# Reading a Minibinder Against GLIPR1-like Protein 1

Target, GLIPR1-like protein 1: MVYGNKLNFLWTLGFYLVASQTPTVPSIEDKKFIEDCVAAHNEMRRTVQPSAANMKYMSWDEGLAKTAKAWANKCKYQRKTCSEKPYQCHPTFKYVGENIWLGGSYQFKPEFAIGLWCNEKMIYNYSTLHCSKACGHYTQVVWADSYKVGCAMAICPQLQGAATAIFVCDYGPL

Starting binder: SRLKMIQLFLLVLALLKSEDEEEEEAAKRRIEEHMAQNGFSPEEKEEVLEAALEQFAAQLAAQ

Backbone model:
Amino acid sequence: MVYGNKLNFLWTLGFYLVASQTPTVPSIEDKKFIEDCVAAHNEMRRTVQPSAANMKYMSWDEGLAKTAKAWANKCKYQRKTCSEKPYQCHPTFKYVGENIWLGGSYQFKPEFAIGLWCNEKMIYNYSTLHCSKACGHYTQVVWADSYKVGCAMAICPQLQGAATAIFVCDYGPL
Amino acid sequence: SRLKMIQLFLLVLALLKSEDEEEEEAAKRRIEEHMAQNGFSPEEKEEVLEAALEQFAAQLAAQ
């Protein structure tokens, strides 16, 4: 009943379901994947309220992307272990920031995962999380001093069944 | 254009997640207003709905 009324509303607005896609894992060298990650971050950073005059433009970093890929491939929904020691996640950033998303692989889009991170502070209960530094998905995306990002995705069927994906973004400086 | 797609995705997900009539009606109104302010192709709407349904299902499984 509850979901039927919601789906009927969406159907009247022209939202339809069509044939499903097959999942793909984008390469960290793929121009579209890079652009989607970077553009979504900068869109969120441009629209913060209150606006930030010192918000740095975020650009891609291949080292951060490689670190993100290595961690995504481990298929663990937890903070990466290299963040415990200086310069272990990146040769020039002493420590890196990190956002991790878990979701479905069939309809994965990096910009939707990034958008969800920015909206999660309104949904999430921070009282159950503890971080050694200012963390939280939103605060990391809009951290004014961070000017480099690298992201990666992996398909992890063992985590939550069938078509589970993990998406990791790393940020510098922390 | 990227921002309008992200926003529609978040609004549709909020509708799916709504737990009472007040939340549901607010989410419906925001979807209608967003679509009136922006144009969306059938393909864009399909992409948003499929992603929102998959995300909603993933969040339920994690509870």

Every structure here is computed, and every effect on binding is a reasonable guess from a structure prediction model, not a measurement.

## Helix 3 beside Val18, and helix 1 along its length

**Trial 1.** Suppose a colleague asks you to check this one: is the E46I version a better binder than the template, meaning the best design so far?

Prediction: no, they're on par, so the template stays as it is. Glu46, on the binder's helix 3, rests against the target's Val18. Ile46 keeps that contact and adds the target's Tyr16, which the binder's Leu49 now touches too. A greasy side chain should suit these neighbors better than a charged one, but the gain is perhaps too small to show.

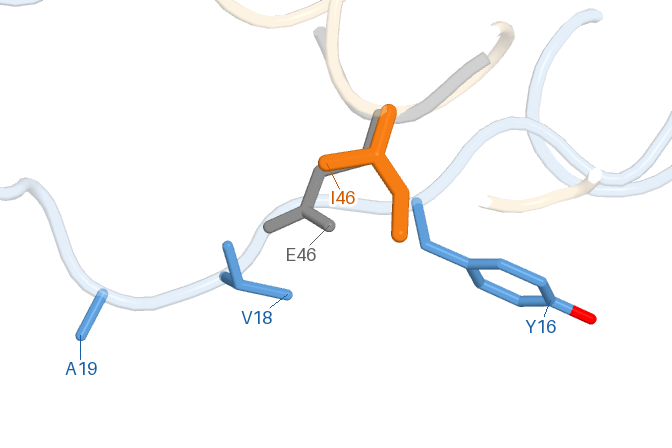
E46I beside the target's Tyr16, Val18 and Ala19, with the old side chain in gray, the new one in orange and the target's residues in blue. Only one of the repeated predictions is pictured each time, with dashes for its possible hydrogen bonds; a bond that most other predictions lack is treated as absent in the text.

**Trial 2.** Consider L10Q, on the binder's helix 1. Does it raise, lower or preserve binding to the target?

Prediction: it lowers binding, and the template keeps Leu10. That leucine lies against the target's Gly115, Leu116 and Asn119. Gln10 forms hydrogen bonds with the backbone of Gly115 and with Asn119, but loses touch with Leu116. A likely reason is that a polar side chain is a poor match for a spot lined partly by leucine, and the new hydrogen bonds don't make up for it.

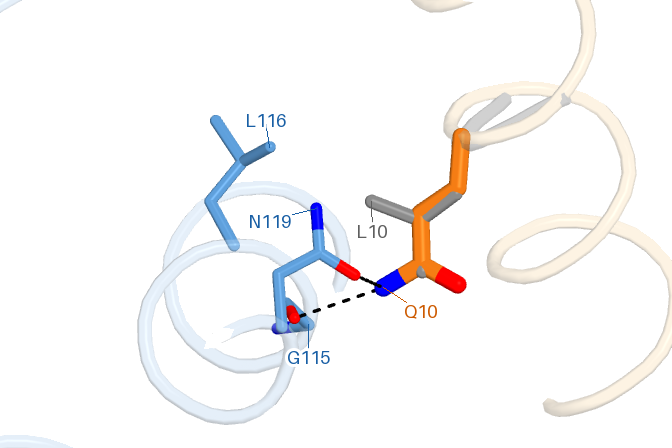
L10Q beside the target's Gly115, Leu116 and Asn119.

**Trial 3.** How does the I6L variant, also on helix 1, stack up against the template on binding?

Prediction: roughly level, so Ile6 stays. Ile6 touches the target's Met44 and Glu111; Leu6 turns instead to the target's Phe112 and Gly115. Elsewhere, the binder's Glu47 gains a salt bridge with the target's Lys109, while the binder's Leu10 loses Gly115. Perhaps one greasy side chain simply trades its contacts for another's.

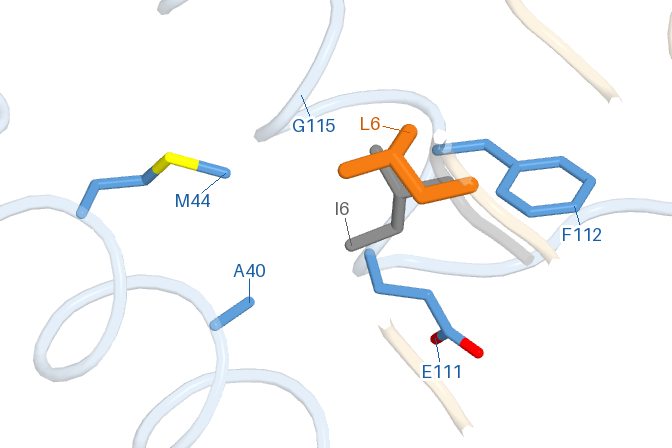
I6L beside the target's Ala40, Met44, Glu111, Phe112 and Gly115.

**Trial 4.** Would the F9Y variant bind the target weaker than the template, or stronger?

Prediction: stronger, most likely, and F9Y is carried forward. On helix 1, Phe9 sits against the target's Phe112, and Tyr9 does the same. The new hydroxyl shows no hydrogen bond to the target. Two contacts appear elsewhere: the binder's Glu47 pairs with Lys109, and its Gln55 bonds to the backbone of Leu102. The aromatic ring is kept, which fits a phenylalanine neighbor, but the contacts don't settle where the gain comes from.

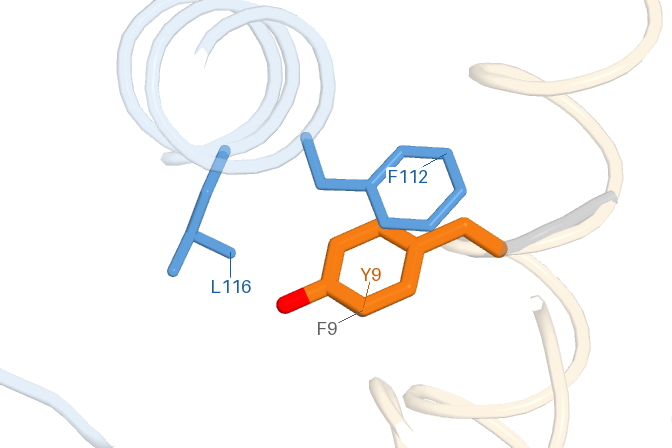
F9Y beside the target's Phe112 and Leu116.

**Trial 5.** Back to position 10, now with a different side chain: is the L10H version a better binder than the template?

Prediction: no, it's a much poorer binder, and Leu10 stays. His10 still touches Gly115, Leu116 and Asn119, and even gains hydrogen bonds to the backbone of Gly115 and Leu116. The binder's Arg2 loses its contact with the target's Ala40. As with glutamine, polarity may be the problem here, though the contacts alone don't explain so large a drop.

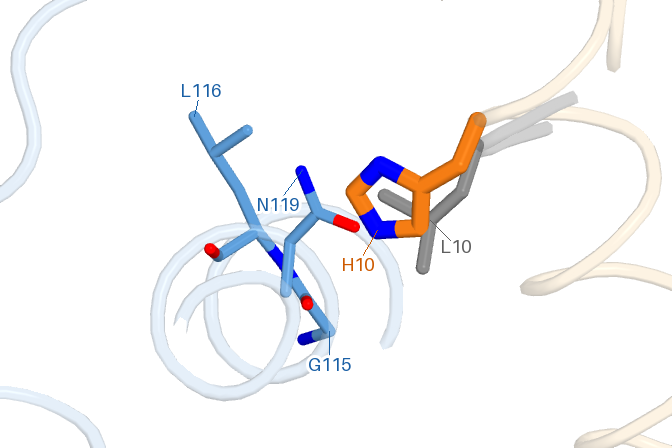
L10H beside the target's Gly115, Leu116 and Asn119.

## Helix 3, from Lys45 to Ala58

**Trial 6.** Consider K45V. Does it raise, lower or preserve binding to the target?

Prediction: it lowers binding by a large margin, and Lys45 stays. Lys45 hydrogen-bonds to the backbone of the target's Leu13 and lies along Gly14 and Phe15. Val45 only grazes Leu13. The binder's Leu8 and Val12 also let go of Phe15, and its Met5 lets go of Phe112. The likely reason is that valine is shorter and has no polar group to replace the lost hydrogen bond.

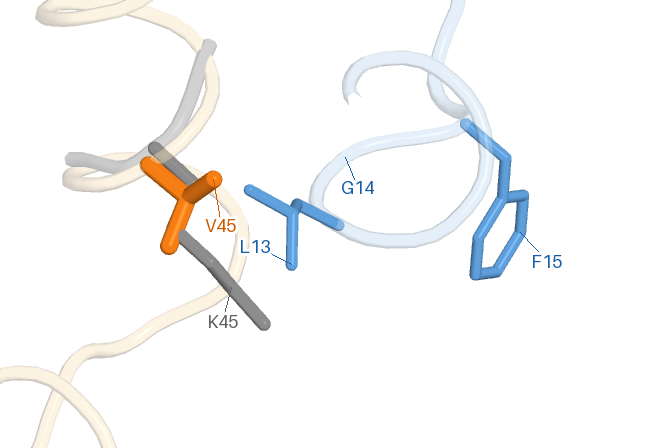
K45V beside the target's Leu13, Gly14 and Phe15.

**Trial 7.** Position 46 returns. How does the E46A variant stack up against the template on binding?

Prediction: ahead of it, so E46A joins F9Y in the template. Glu46 touches Val18, whereas Ala46 touches Tyr16. Around it, the binder's Pro42 reaches Tyr16, and its Glu50 reaches Leu17 and Val18. Removing the charge can't be the whole story, since isoleucine removes it too and comes out level against the earlier template. Alanine's small size may let its neighbors settle closer.

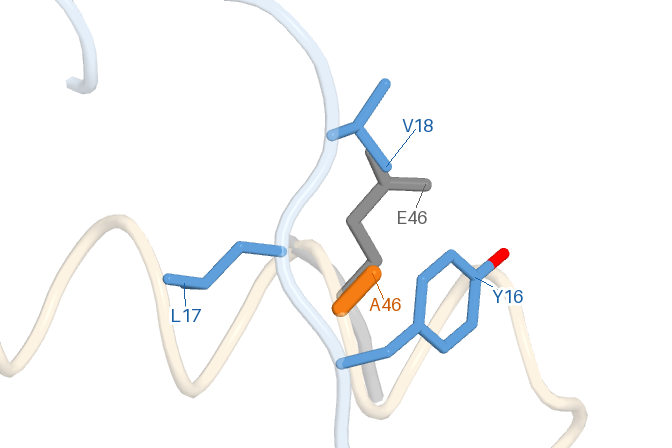
E46A beside the target's Tyr16, Leu17 and Val18.

**Trial 8.** Would the E47V variant bind the target weaker than the template, or stronger?

Prediction: probably neither; the two are roughly equal, and Glu47 stays. Glu47 forms a salt bridge with the target's Lys109 but also sits near Glu111, which carries the same charge. Val47 touches Lys109 and Phe112. Perhaps losing the attraction and losing the repulsion roughly cancel.

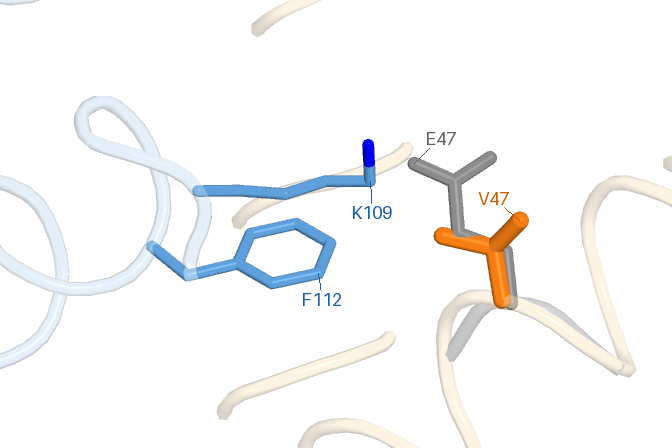
E47V beside the target's Lys109 and Phe112.

**Trial 9.** Near the far end of helix 3 sits Ala58. Is the A58F version a better binder than the template?

Prediction: yes, it's the better binder, and A58F is carried forward with F9Y and E46A. Ala58 touches only the target's Gly103. Phe58 covers Leu102, Gly103, Gln160 and Thr164, while the binder's Tyr9 picks up Leu116. The likely reason is size: a broad, greasy ring buries surface that alanine is too small to reach.

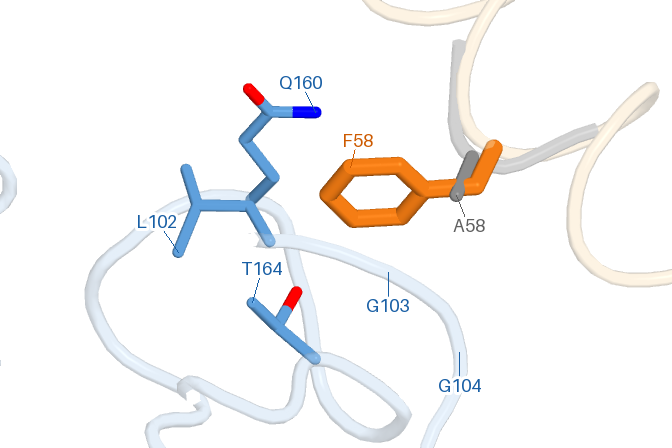
A58F beside the target's Leu102, Gly103, Gly104, Gln160 and Thr164.

## The end of helix 3, and Ile6 again

**Trial 10.** Consider A57E. Does it raise, lower or preserve binding to the target?

Prediction: it preserves binding, and Ala57 stays. Ala57 has no lasting contact with the target, while Glu57 forms a hydrogen bond with the target's Tyr3. One such bond may add little, because both partners can also bond to water when apart.

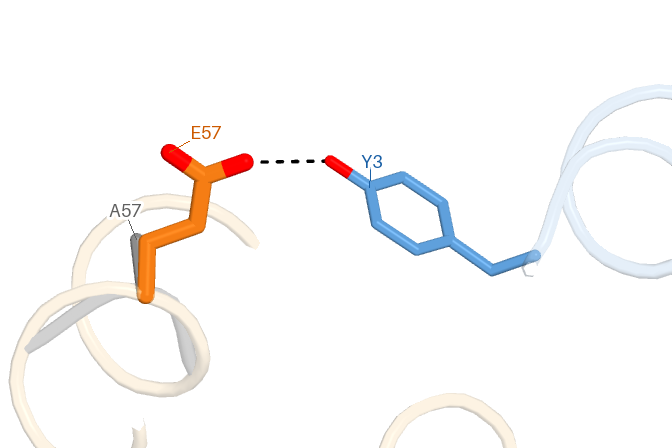
A57E beside the target's Tyr3.

**Trial 11.** How does the L60R variant stack up against the template on binding?

Prediction: roughly level, so Leu60 stays. Leu60 only brushes the target's Tyr3, and Arg60 finds no lasting contact at all. Elsewhere, the binder's Arg2 gains a salt bridge with Glu111, and its Gln55 a hydrogen bond to the backbone of Gly104. A side chain that touches so little probably has little to lose.

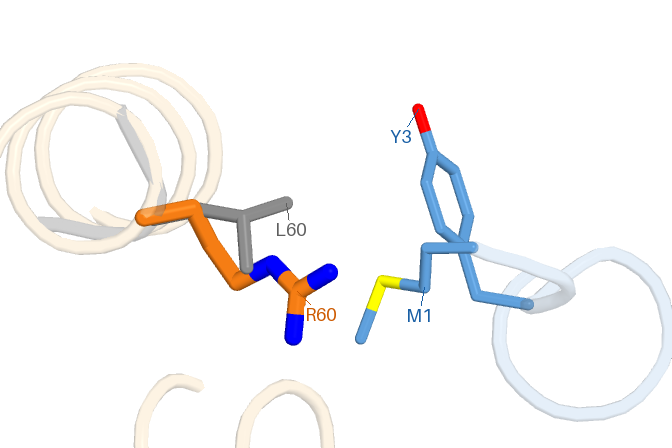
L60R beside the target's Met1 and Tyr3.

**Trial 12.** Would the I6Y variant bind the target weaker than the template, or stronger?

Prediction: weaker, most likely, and Ile6 stays. Tyr6 keeps Met44 and Glu111 and adds Phe112, so the contacts by themselves don't explain the loss. Since leucine comes out level here, tyrosine's greater bulk or its polar hydroxyl may be what fits badly.

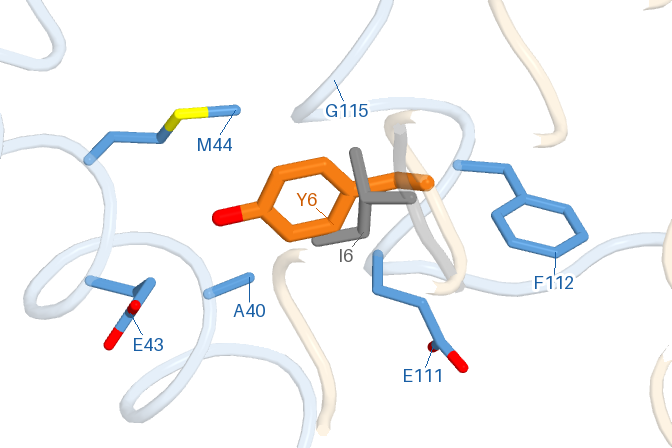
I6Y beside the target's Ala40, Glu43, Met44, Glu111, Phe112 and Gly115.

## Around the target's Lys6 and Phe9, and back to position 47

**Trial 13.** Near the end of helix 1 sits Leu15. Is the L15V version a better binder than the template?

Prediction: no, they're on par, and Leu15 stays. The backbone of Leu15 hydrogen-bonds to the target's Lys6, and its side chain touches Lys6, Phe9 and Leu10. Val15 keeps the backbone bond and the Lys6 contact but loses the other two, and the binder's Ile31 also loses Phe9. Perhaps the surviving backbone bond matters more than the side chain's reach.

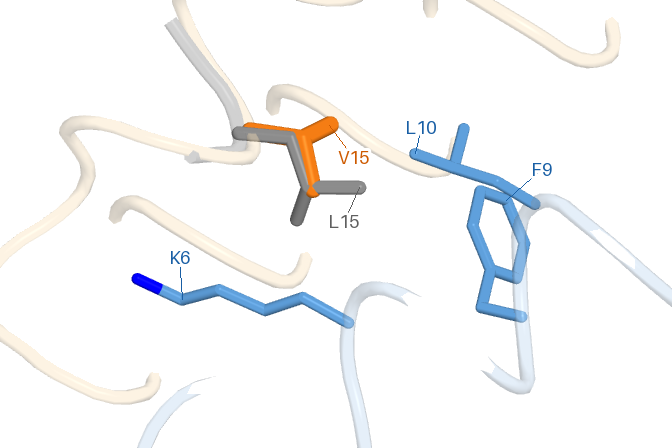
L15V beside the target's Lys6, Phe9 and Leu10.

**Trial 14.** Consider E32Q, on helix 2. Does it raise, lower or preserve binding to the target?

Prediction: it preserves binding, and Glu32 stays. Both side chains rest on the target's Phe9. They are close in size, and phenylalanine has no charge of its own, so losing the negative charge plausibly matters little.

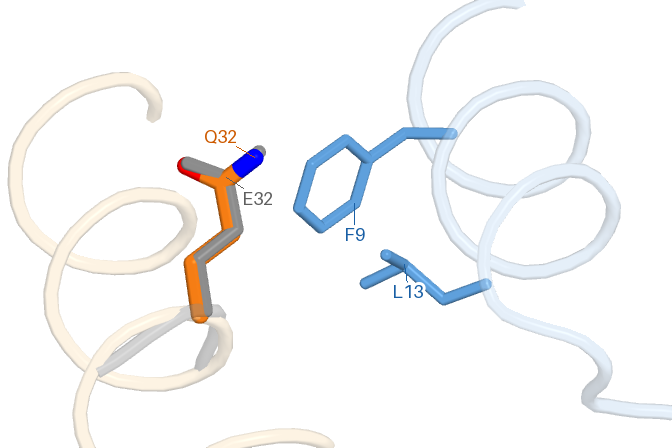
E32Q beside the target's Phe9 and Leu13.

**Trial 15.** How does the E47A variant stack up against the template on binding?

Prediction: roughly level, so Glu47 stays. In this template Glu47 touches Lys109, with no salt bridge, and still sits near the like-charged Glu111. Ala47 barely meets Lys109 and Phe112. As with valine, any loss of contact may be offset by relief from that repulsion.

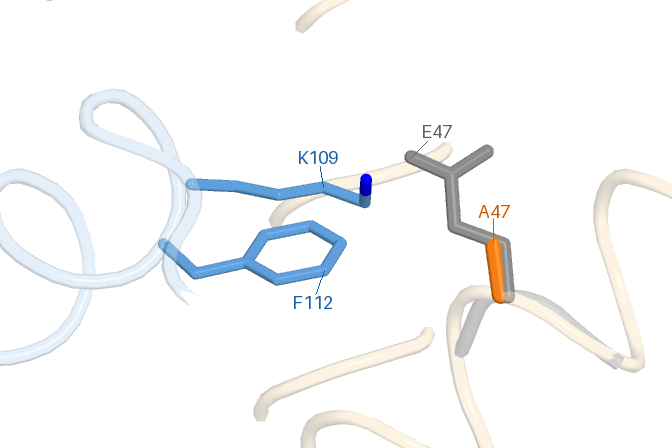
E47A beside the target's Lys109 and Phe112.

**Trial 16.** Would the L15A variant bind the target weaker than the template, or stronger?

Prediction: probably neither; roughly equal, and Leu15 stays. Ala15 gives up the side-chain contacts with Lys6, Phe9 and Leu10 but keeps the backbone hydrogen bond to Lys6. Together with valine's result, this suggests that the side chain here adds little.

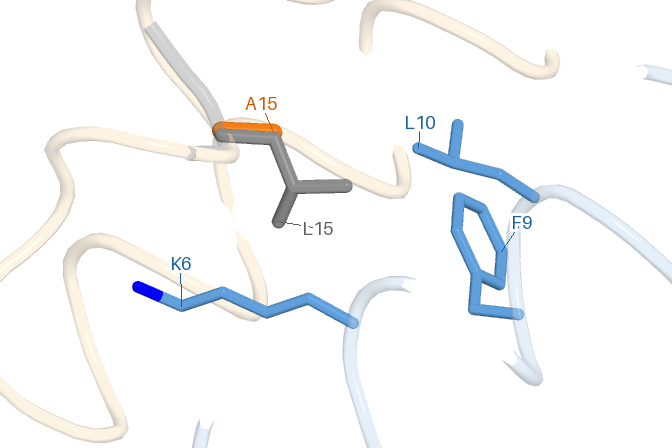
L15A beside the target's Lys6, Phe9 and Leu10.

## Helix 3 against the target's loop

**Trial 17.** Is the E50R version a better binder than the template?

Prediction: no, they're on par, and Glu50 stays. Glu50 touches the target's Leu17, Val18 and Gln107 and hydrogen-bonds to the backbone of Val18. Arg50 lets go of Leu17 and Val18 and hydrogen-bonds to Gln107 instead. One polar interaction seems to stand in for another.

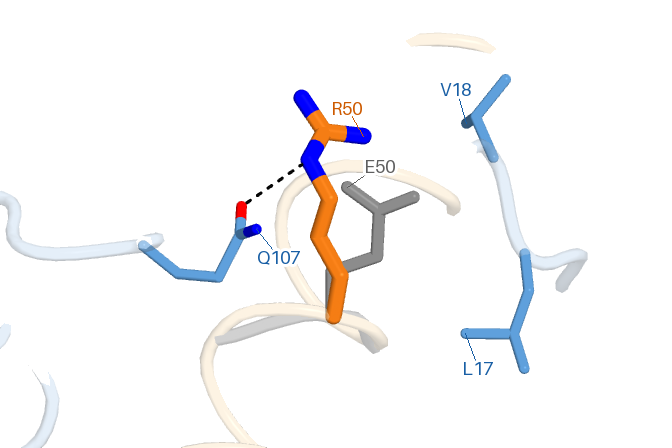
E50R beside the target's Leu17, Val18 and Gln107.

**Trial 18.** Consider P42Y, at the start of helix 3. Does it raise, lower or preserve binding to the target?

Prediction: it preserves binding, and Pro42 stays. Pro42 touches Tyr16; Tyr42 touches Gly14 as well. The binder's Gln55 also gains a hydrogen bond to the backbone of Gly104. The larger ring's extra contact is perhaps too modest to count.

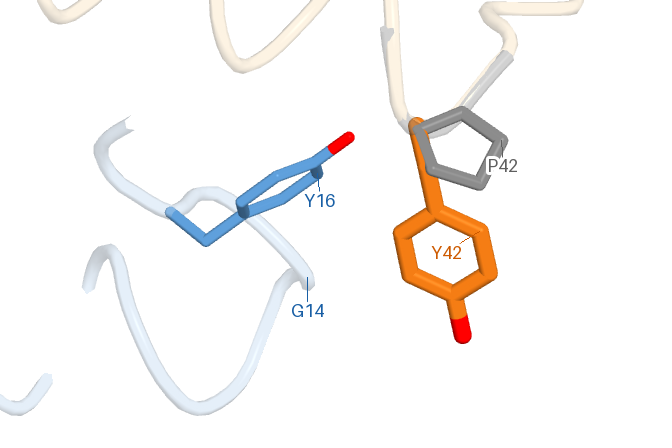
P42Y beside the target's Gly14 and Tyr16.

## The whole complex

The best design overall carries F9Y + E46A + A58F, and it is predicted to bind far better than the starting binder.

Final binder: SRLKMIQLYLLVLALLKSEDEEEEEAAKRRIEEHMAQNGFSPEEKAEVLEAALEQFAFQLAAQ

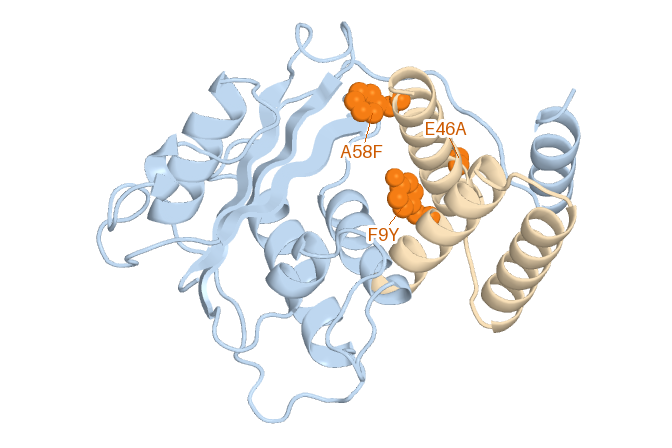
The whole final complex, with the target in pale blue, the binder in pale orange, and the side chains that differ from the start as orange spheres.

## What this target wants from a binder

On helix 1, the predictions favor a greasy side chain at position 10, against Leu116; both polar replacements cost binding, even with new hydrogen bonds. Position 6 accepts isoleucine or leucine but not tyrosine. Position 9 favors an aromatic ring against Phe112, with tyrosine ahead of phenylalanine for reasons the contacts leave open.

On helix 3, Lys45 looks essential among the positions tried: it is best kept long and able to hydrogen-bond to the backbone of Leu13. Position 46 favors small alanine over glutamate, while isoleucine brings no clear gain. Position 58 favors a large aromatic side chain that spreads over Leu102, Gly103, Gln160 and Thr164.

Other positions are forgiving of the changes tried: 15, 32, 42, 47, 50, 57 and 60. At position 15, the backbone bond to Lys6 survives even when the side chain shrinks. Further contacts, such as Arg2 with Asp36, or Leu8, Val12 and Met35 around Phe15, appear in the final model but are never varied directly, so their worth stays open.

What to avoid, then, is placing polar groups against Leu116, trimming Lys45, or counting contacts as if each one added binding. Several mutations here gain contacts and are still predicted to be level or worse.